Nanobody design against anti-sigma F factor

The target is anti-sigma F factor from Oceanobacillus iheyensis: MKNEMSLAFASVSENEAFARVAVASFITQLDPTMDELTEIKTVVSEAVTNSIIHGYHNEPHHKVYIECVLQDDEIEITIRDEGVGIKDIDEAREPLYTSKPELERSGMGFTIIENFMDSVEVISAPEKGTSVYMTKQLSKSKTVYN

The starting nanobody, numbered sequentially along its chain: QLQLVESGGGLVQAGGSMRLSCAASGTVYIGRMGWHRQAPGKQRELVAKILAGRIRYDDSVKGRFTISRDNTKNTVYLQMNSLKVEDTAVYYCAARDAFGSNDDYWGQGTQVTVSS

In silico complex, binder last:
């Protein structure tokens, strides 16, 4: 079974809530647990907020892009912006963002994303933007029954 | 723009092996990469892909094909072992630029022909 969807929306804070609800609604077809659903919503919220606040500096005239692919109880999520990028990731192949002191100091965003997702790769370059690639295998391949 | 060049195709006997290469040109950063194939009269189908270090294979090639990536060369490989006549197809490399559009970019394809 395979399904996919794509979103593009303006870089305004109201759309963070829209984005996490849209992704959550789309993945319900895989019958995730409540914990899995909450984790995905949190991950989407963190990544979209990073694009709006960090990538675009709250300027509302840019776009954030999300692609979500569902296959064999696995979720693939890509969240992309065309913002300022992460300055120290010019090596471009680094799977983790660590260059911003606020993000590093708080552990916010990427640490949470890595804790909730099975794999994470971040590709970023100055003045080109940031793409966050994530996968998660759901537990529904085993019967979930209460 | 992302440009992809496949190489390594050709004629091989059943049971043989072949390695395909796909090189991405320029100073691009590749997020998602994979191989697809199209046999005569059939639709293009996924063979293998890499996303965030996660690898997936079509069931028909599991255990026989291995996808790998060399990030230092922006190159993805497809090692094909124990080839069968039904593996005959044009093999296409596909990739997603990490920056720019959400569209996949496709190479021109390389013919793989497996003879009995």

All structures and changes in binding here come from computation, not measurement.

1. The first mutant changes binder valine 28 to leucine, leucine 51 to phenylalanine and serine 101 to asparagine. Leu51, in CDR2, rests against target Glu76 and Tyr133. Predicted binding moves upward, making this the incumbent, the design that further mutants build on. Phe51 also reaches target Met134 and Thr135, while the other replacements add no contacts, so its broader ring probably helps.

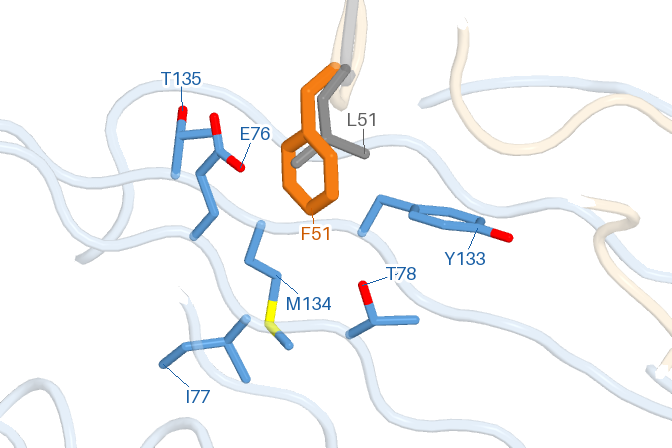
Leucine 51 (old side chain, gray) to phenylalanine (new, orange), with target Glu76, Tyr133, Met134 and Thr135 (blue). Here and below, any dashes link polar atoms that lie close in one sampled model; only those that persist from model to model count as bonds in the text.

2. This mutant changes glycine 100 to threonine, asparagine 102 to aspartate and aspartate 103 to glycine. In CDR3, Asn102 and the Gly100 backbone hydrogen-bond to target Arg80. The binder is expected to bind about as before, and the incumbent stays. Both bonds disappear, perhaps offset by new ones to target Gln71 and Glu121.

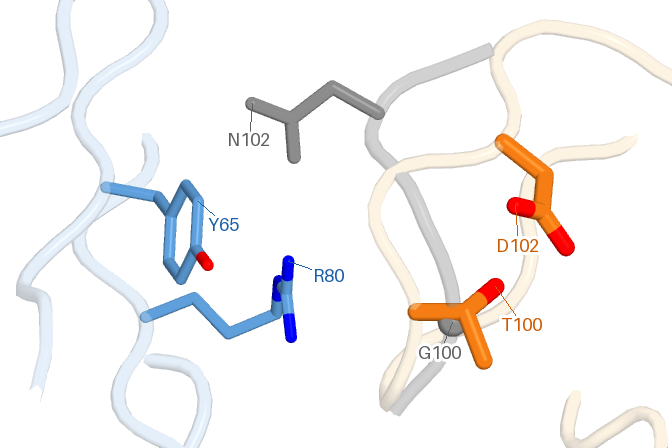
Glycine 100 to threonine and asparagine 102 to aspartate, with target Tyr65 and Arg80.

3. Next come tyrosine 29 to phenylalanine, arginine 54 to serine and alanine 98 to isoleucine. On the target, Tyr29 touches Pro95 and Lys128, Arg54 pairs with Glu74 and Asp118, and Ala98 meets Ile123 and Ser131. Following these replacements, modelled binding is far weaker. Phe29 moves to target Glu121 and Ile123, Ile98 adds target Tyr133, and neutral Ser54 forfeits both salt bridges, a plausible cause.

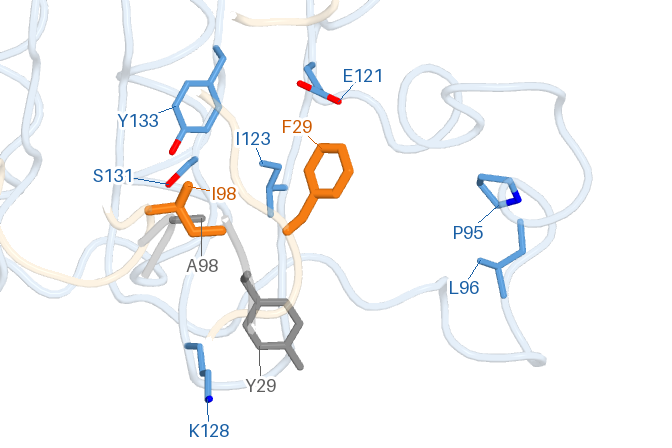
Alanine 98 to isoleucine and tyrosine 29 to phenylalanine, with target Pro95, Ile123 and Tyr133.

4. Here we have phenylalanine 51 to valine, arginine 56 to histidine and phenylalanine 99 to tyrosine. Phe51 covers the target's Tyr133 patch, Arg56 pairs with target Glu74, and Phe99 lies across target Ile123 to Ala125, Lys128 and Gly129. For this mutant, predicted binding is much lower. No reliable pose emerges, so disrupted aromatic packing is only a suspicion.

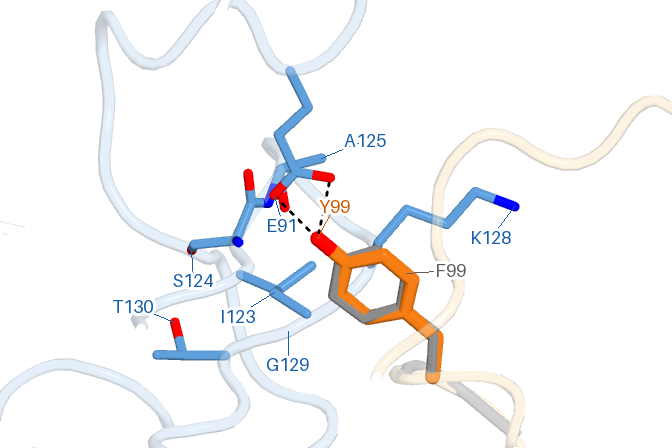
Phenylalanine 99 to tyrosine, with target Ile123, Ala125 and Lys128.

5. The replacements are glycine 31 to methionine, alanine 52 to valine and phenylalanine 99 to serine. Gly31 grazes the target near Ile123, where Phe99 packs, and Ala52 nestles against target Ser119, Val120, Tyr133 and Met134. The predicted direction is sharply downward. The binder cannot be placed confidently; crowding at two small positions or loss of the ring could be responsible.

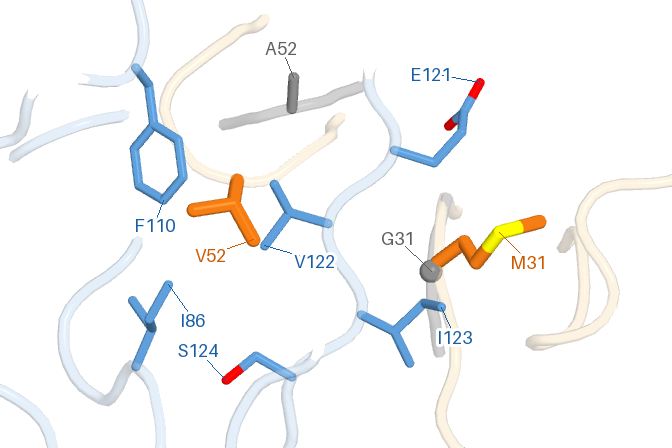
Alanine 52 to valine and glycine 31 to methionine, with target Glu121 and Ile123, the old binder overlaid on the new pose.

6. Now take methionine 33 to valine and asparagine 102 to aspartate. Met33 has no stable target contact, while Asn102 bonds to target Arg80. The binder is predicted to bind slightly more readily and becomes the incumbent. That bond is lost and binder Arg54 gains packing against target Thr135, which does not clearly explain the gain.

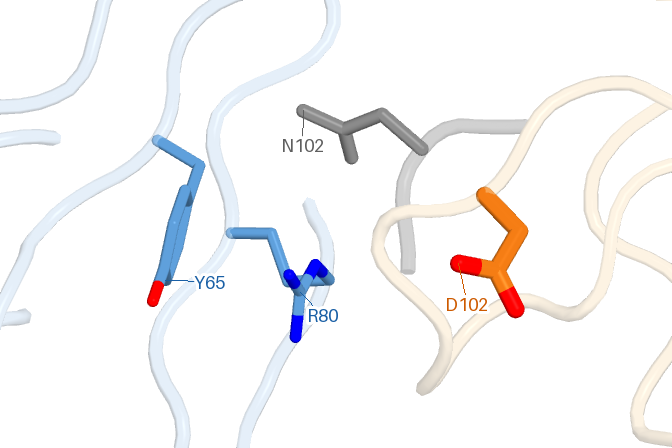
Asparagine 102 to aspartate, with target Tyr65 and Arg80.

7. This mutant changes phenylalanine 99 to alanine and glycine 100 to tryptophan. Phe99 covers the target's Ile123 patch, and Gly100 bonds to target Arg80. Following these replacements, computed binding is far weaker. The pose shifts, with Trp100 on target Ser6 to Ala8 and Tyr65, and Ala99 merely brushing Arg80. A neighboring ring apparently cannot substitute for Phe99.

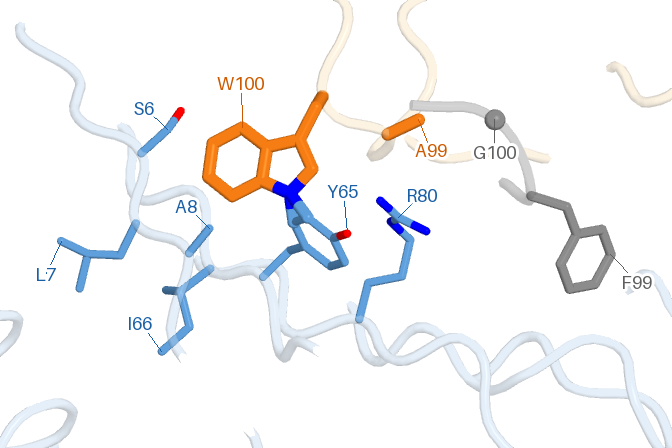
Phenylalanine 99 to alanine and glycine 100 to tryptophan, with target Leu7, Tyr65 and Arg80, the old binder overlaid on the new pose.

8. Next come arginine 96 to lysine, aspartate 97 to isoleucine and glycine 100 to glutamine. On the target, Arg96 pairs with Glu67, Asp97 grazes Tyr133 and Gly100 bonds to Arg80. For this combination, expected binding is much lower. The binder repositions, Lys96 pairs with target Glu4, and the other two lose contact. Keeping the charge seems insufficient here to hold CDR3 in place.

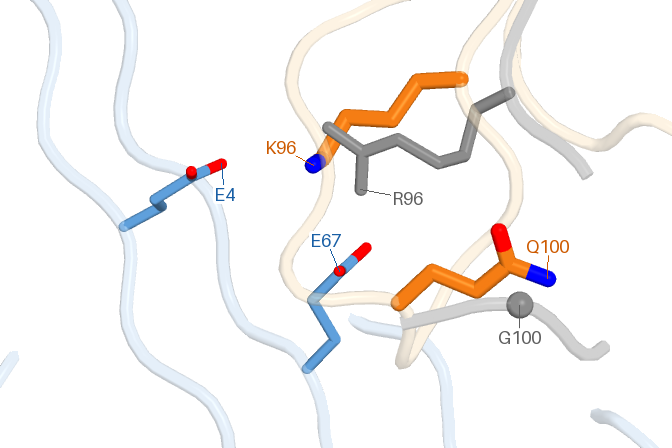
Arginine 96 to lysine and glycine 100 to glutamine, with target Glu4 and Glu67, the old binder overlaid on the new pose.

9. Consider arginine 32 to threonine, valine 33 to alanine and glycine 100 to serine. Arg32, in CDR1, pairs with target Glu67, Val33 has no steady partner, and Gly100 bonds to target Arg80. The predicted direction is upward, giving a new incumbent. Thr32 meets target Tyr133, Ser100 only skims Arg80, and binder Phe99 adds target Pro95. The extra packing may outweigh the lost polar contacts.

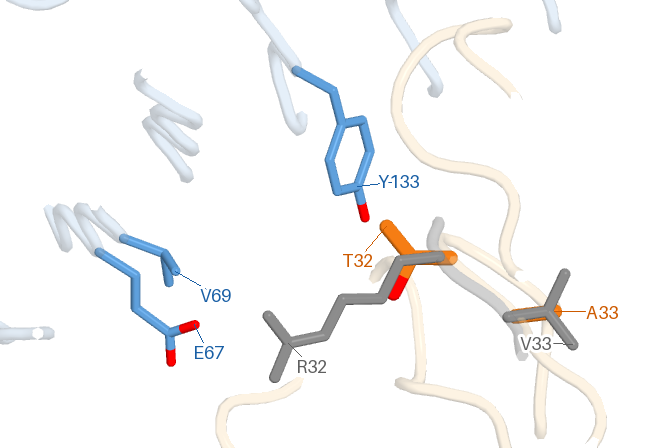
Arginine 32 to threonine and valine 33 to alanine, with target Glu67 and Tyr133.

10. The replacements are phenylalanine 51 to leucine, serine 100 to threonine and asparagine 101 to glycine. On the target, Phe51 covers Glu76, Tyr133 and Thr135, Ser100 skims Arg80, and Asn101 now touches Tyr65 and bonds to Arg80. The binder is predicted to bind far less readily. Leu51 retains only Tyr133, Thr100 still skims Arg80, and Gly101 loses both partners, suggesting a sparser interface is to blame.

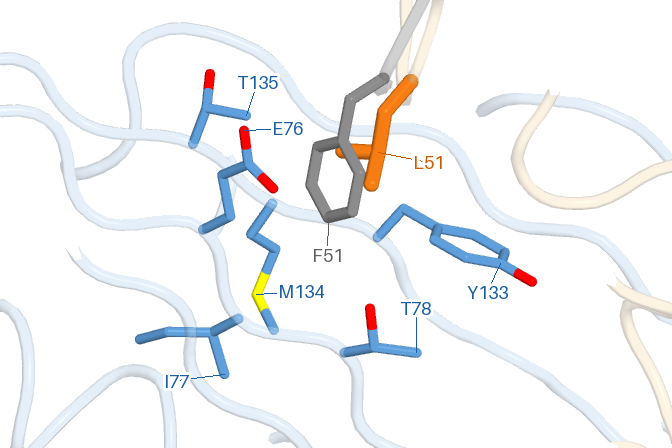
Phenylalanine 51 to leucine, with target Glu76, Tyr133 and Thr135.

11. Now take threonine 32 to glutamate and aspartate 103 to glycine. Thr32 rests on target Tyr133, while Asp103 lacks a lasting contact. Following these replacements, modelled binding is weaker. Glu32 sits near target Glu67 and Glu76, so repulsion between like charges is the likely reason.

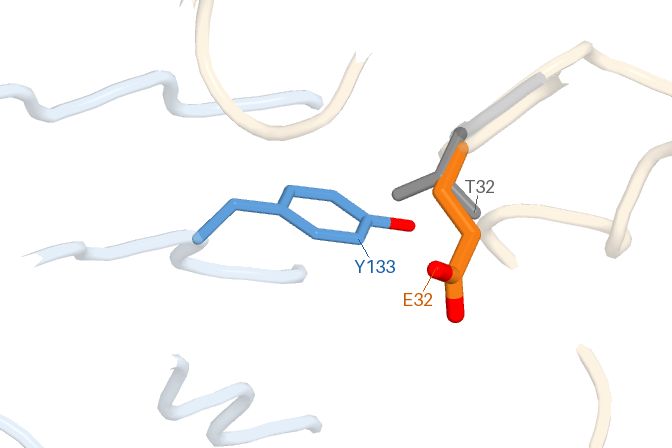
Threonine 32 to glutamate, with target Tyr133.

12. This mutant changes glycine 31 to alanine, alanine 33 to methionine and phenylalanine 51 to leucine. Gly31 grazes target Glu121, Ile123 and Tyr133, and Phe51 covers that same tyrosine. For this set, predicted binding is much lower, with no dependable pose. Met33 and Leu51 both occur in the starting design, so crowding at 31 may be compounding the lost ring.

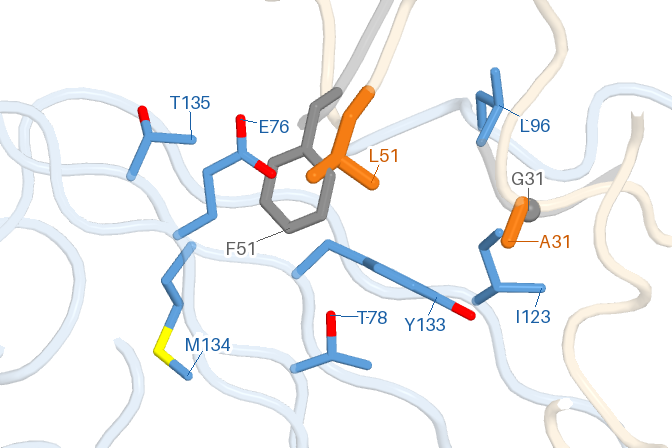
Phenylalanine 51 to leucine and glycine 31 to alanine, with target Glu76, Ile123 and Tyr133.

13. Next come isoleucine 30 to asparagine and lysine 49 to glutamine. Ile30 brushes target Tyr97 and Ile123, and Lys49 pairs with target Glu76. Predicted binding moves steeply downward. The pose is uncertain, but removing a positive charge opposite an acidic surface is one plausible cause.

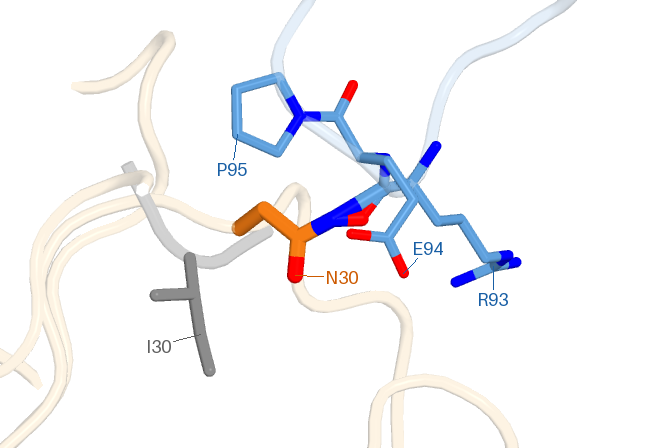
Isoleucine 30 to asparagine, with target Arg93, Glu94 and Pro95.

14. Consider isoleucine 30 to valine and phenylalanine 51 to tyrosine. Ile30 touches the target lightly, while Phe51 covers its Glu76, Tyr133 and Thr135. The binder is expected to bind less readily. Val30 keeps the light contacts, and Tyr51 adds target Met134 plus hydrogen bonds to Ile77 and Thr78. These gains leave the decline unexplained, though stripping water from the hydroxyl may be costly.

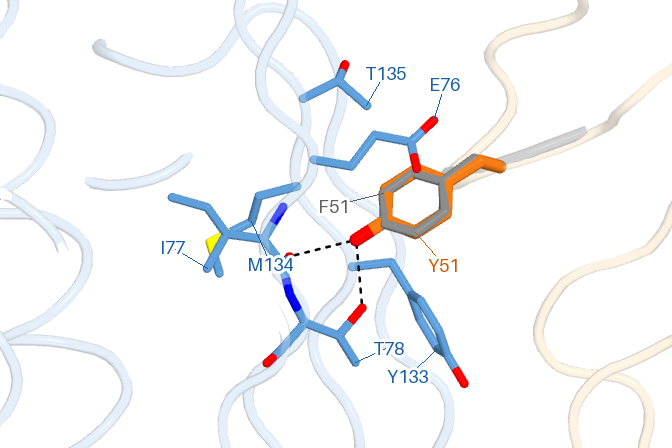
Phenylalanine 51 to tyrosine, with target Ile77, Thr78 and Tyr133.

15. The replacements are threonine 32 to arginine, serine 100 to threonine and asparagine 101 to glycine. On the target, Thr32 meets Tyr133, Ser100 skims Arg80, and Asn101 engages Tyr65 and Arg80. Afterward, computed binding is about as strong as before, so the incumbent stays. Arg32 regains target Glu67. Mutant 10 shares the other two replacements, which casts suspicion on its Leu51, although Arg32 could be compensating here.

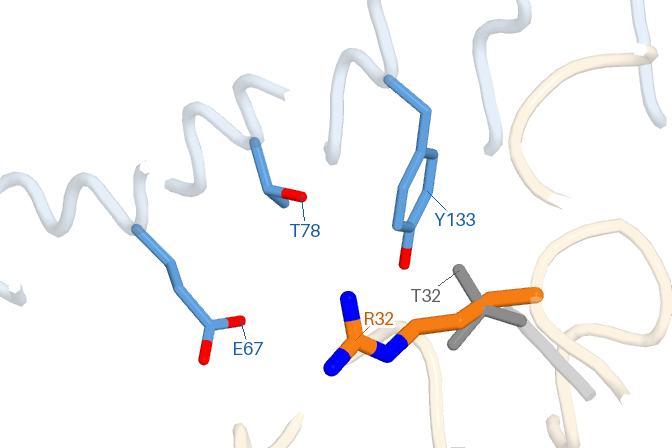
Threonine 32 to arginine, with target Glu67 and Tyr133.

16. Now take isoleucine 55 to proline and aspartate 97 to asparagine. Ile55 has no stable target contact, and Asp97 grazes target Tyr133. For this pair, predicted binding is slightly higher, giving a new incumbent. Neither position gains contacts, so the effect seems indirect: binder Phe51, Ala52 and Arg54 pick up target Met134, Ser119 (through a backbone hydrogen bond) and Asp118, respectively.

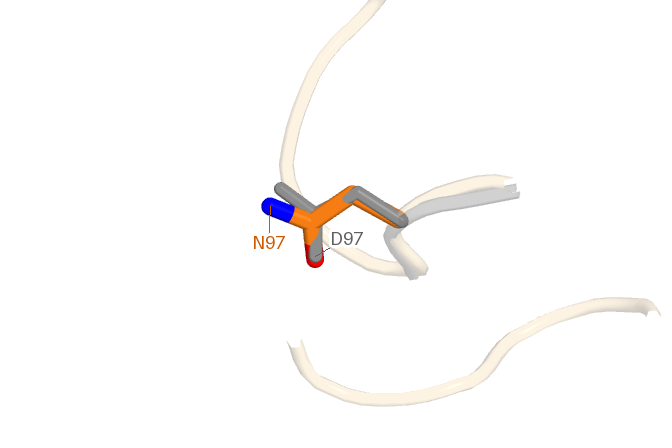
Aspartate 97 to asparagine, with no target residue near enough to draw.

Mutant 16 is the best design overall, predicted to bind far better than the start. It accumulates the replacements of mutants 1, 6, 9 and 16: QLQLVESGGGLVQAGGSMRLSCAASGTLYIGTAGWHRQAPGKQRELVAKIFAGRPRYDDSVKGRFTISRDNTKNTVYLQMNSLKVEDTAVYYCAARNAFSNDDDYWGQGTQVTVSS

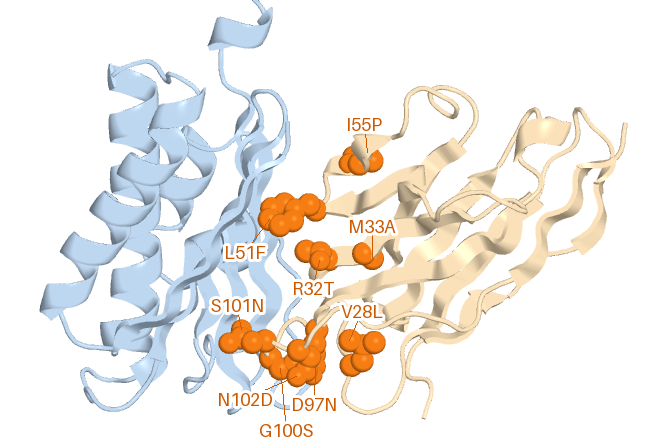
The final complex, with the target pale blue, the binder pale orange and side chains that differ from the start as orange spheres.

The predictions favor two phenylalanines against the target's strands: binder Phe51 on the Glu76 and Tyr133 patch, and Phe99 on the Ile123 patch. They also favor positive charge opposite the target's acids, with binder Lys49 facing Glu76, Arg54 facing Glu74 and Asp118, Arg56 facing Asp72 and Glu74, Arg69 facing Glu121, and Arg96 facing Glu67. Small side chains appear to suit binder positions 31, 52 and 98, the latter two hydrogen-bonding through their backbones. Binder Tyr29, Thr32 and Asn101 add supporting contacts.

They disfavor an acid at binder position 32, shrinking or hydroxylating either ring, bulk at the small positions or at 100, and removing the CDR2 positive charges. Because every mutant combines replacements, these single-position preferences remain inferences.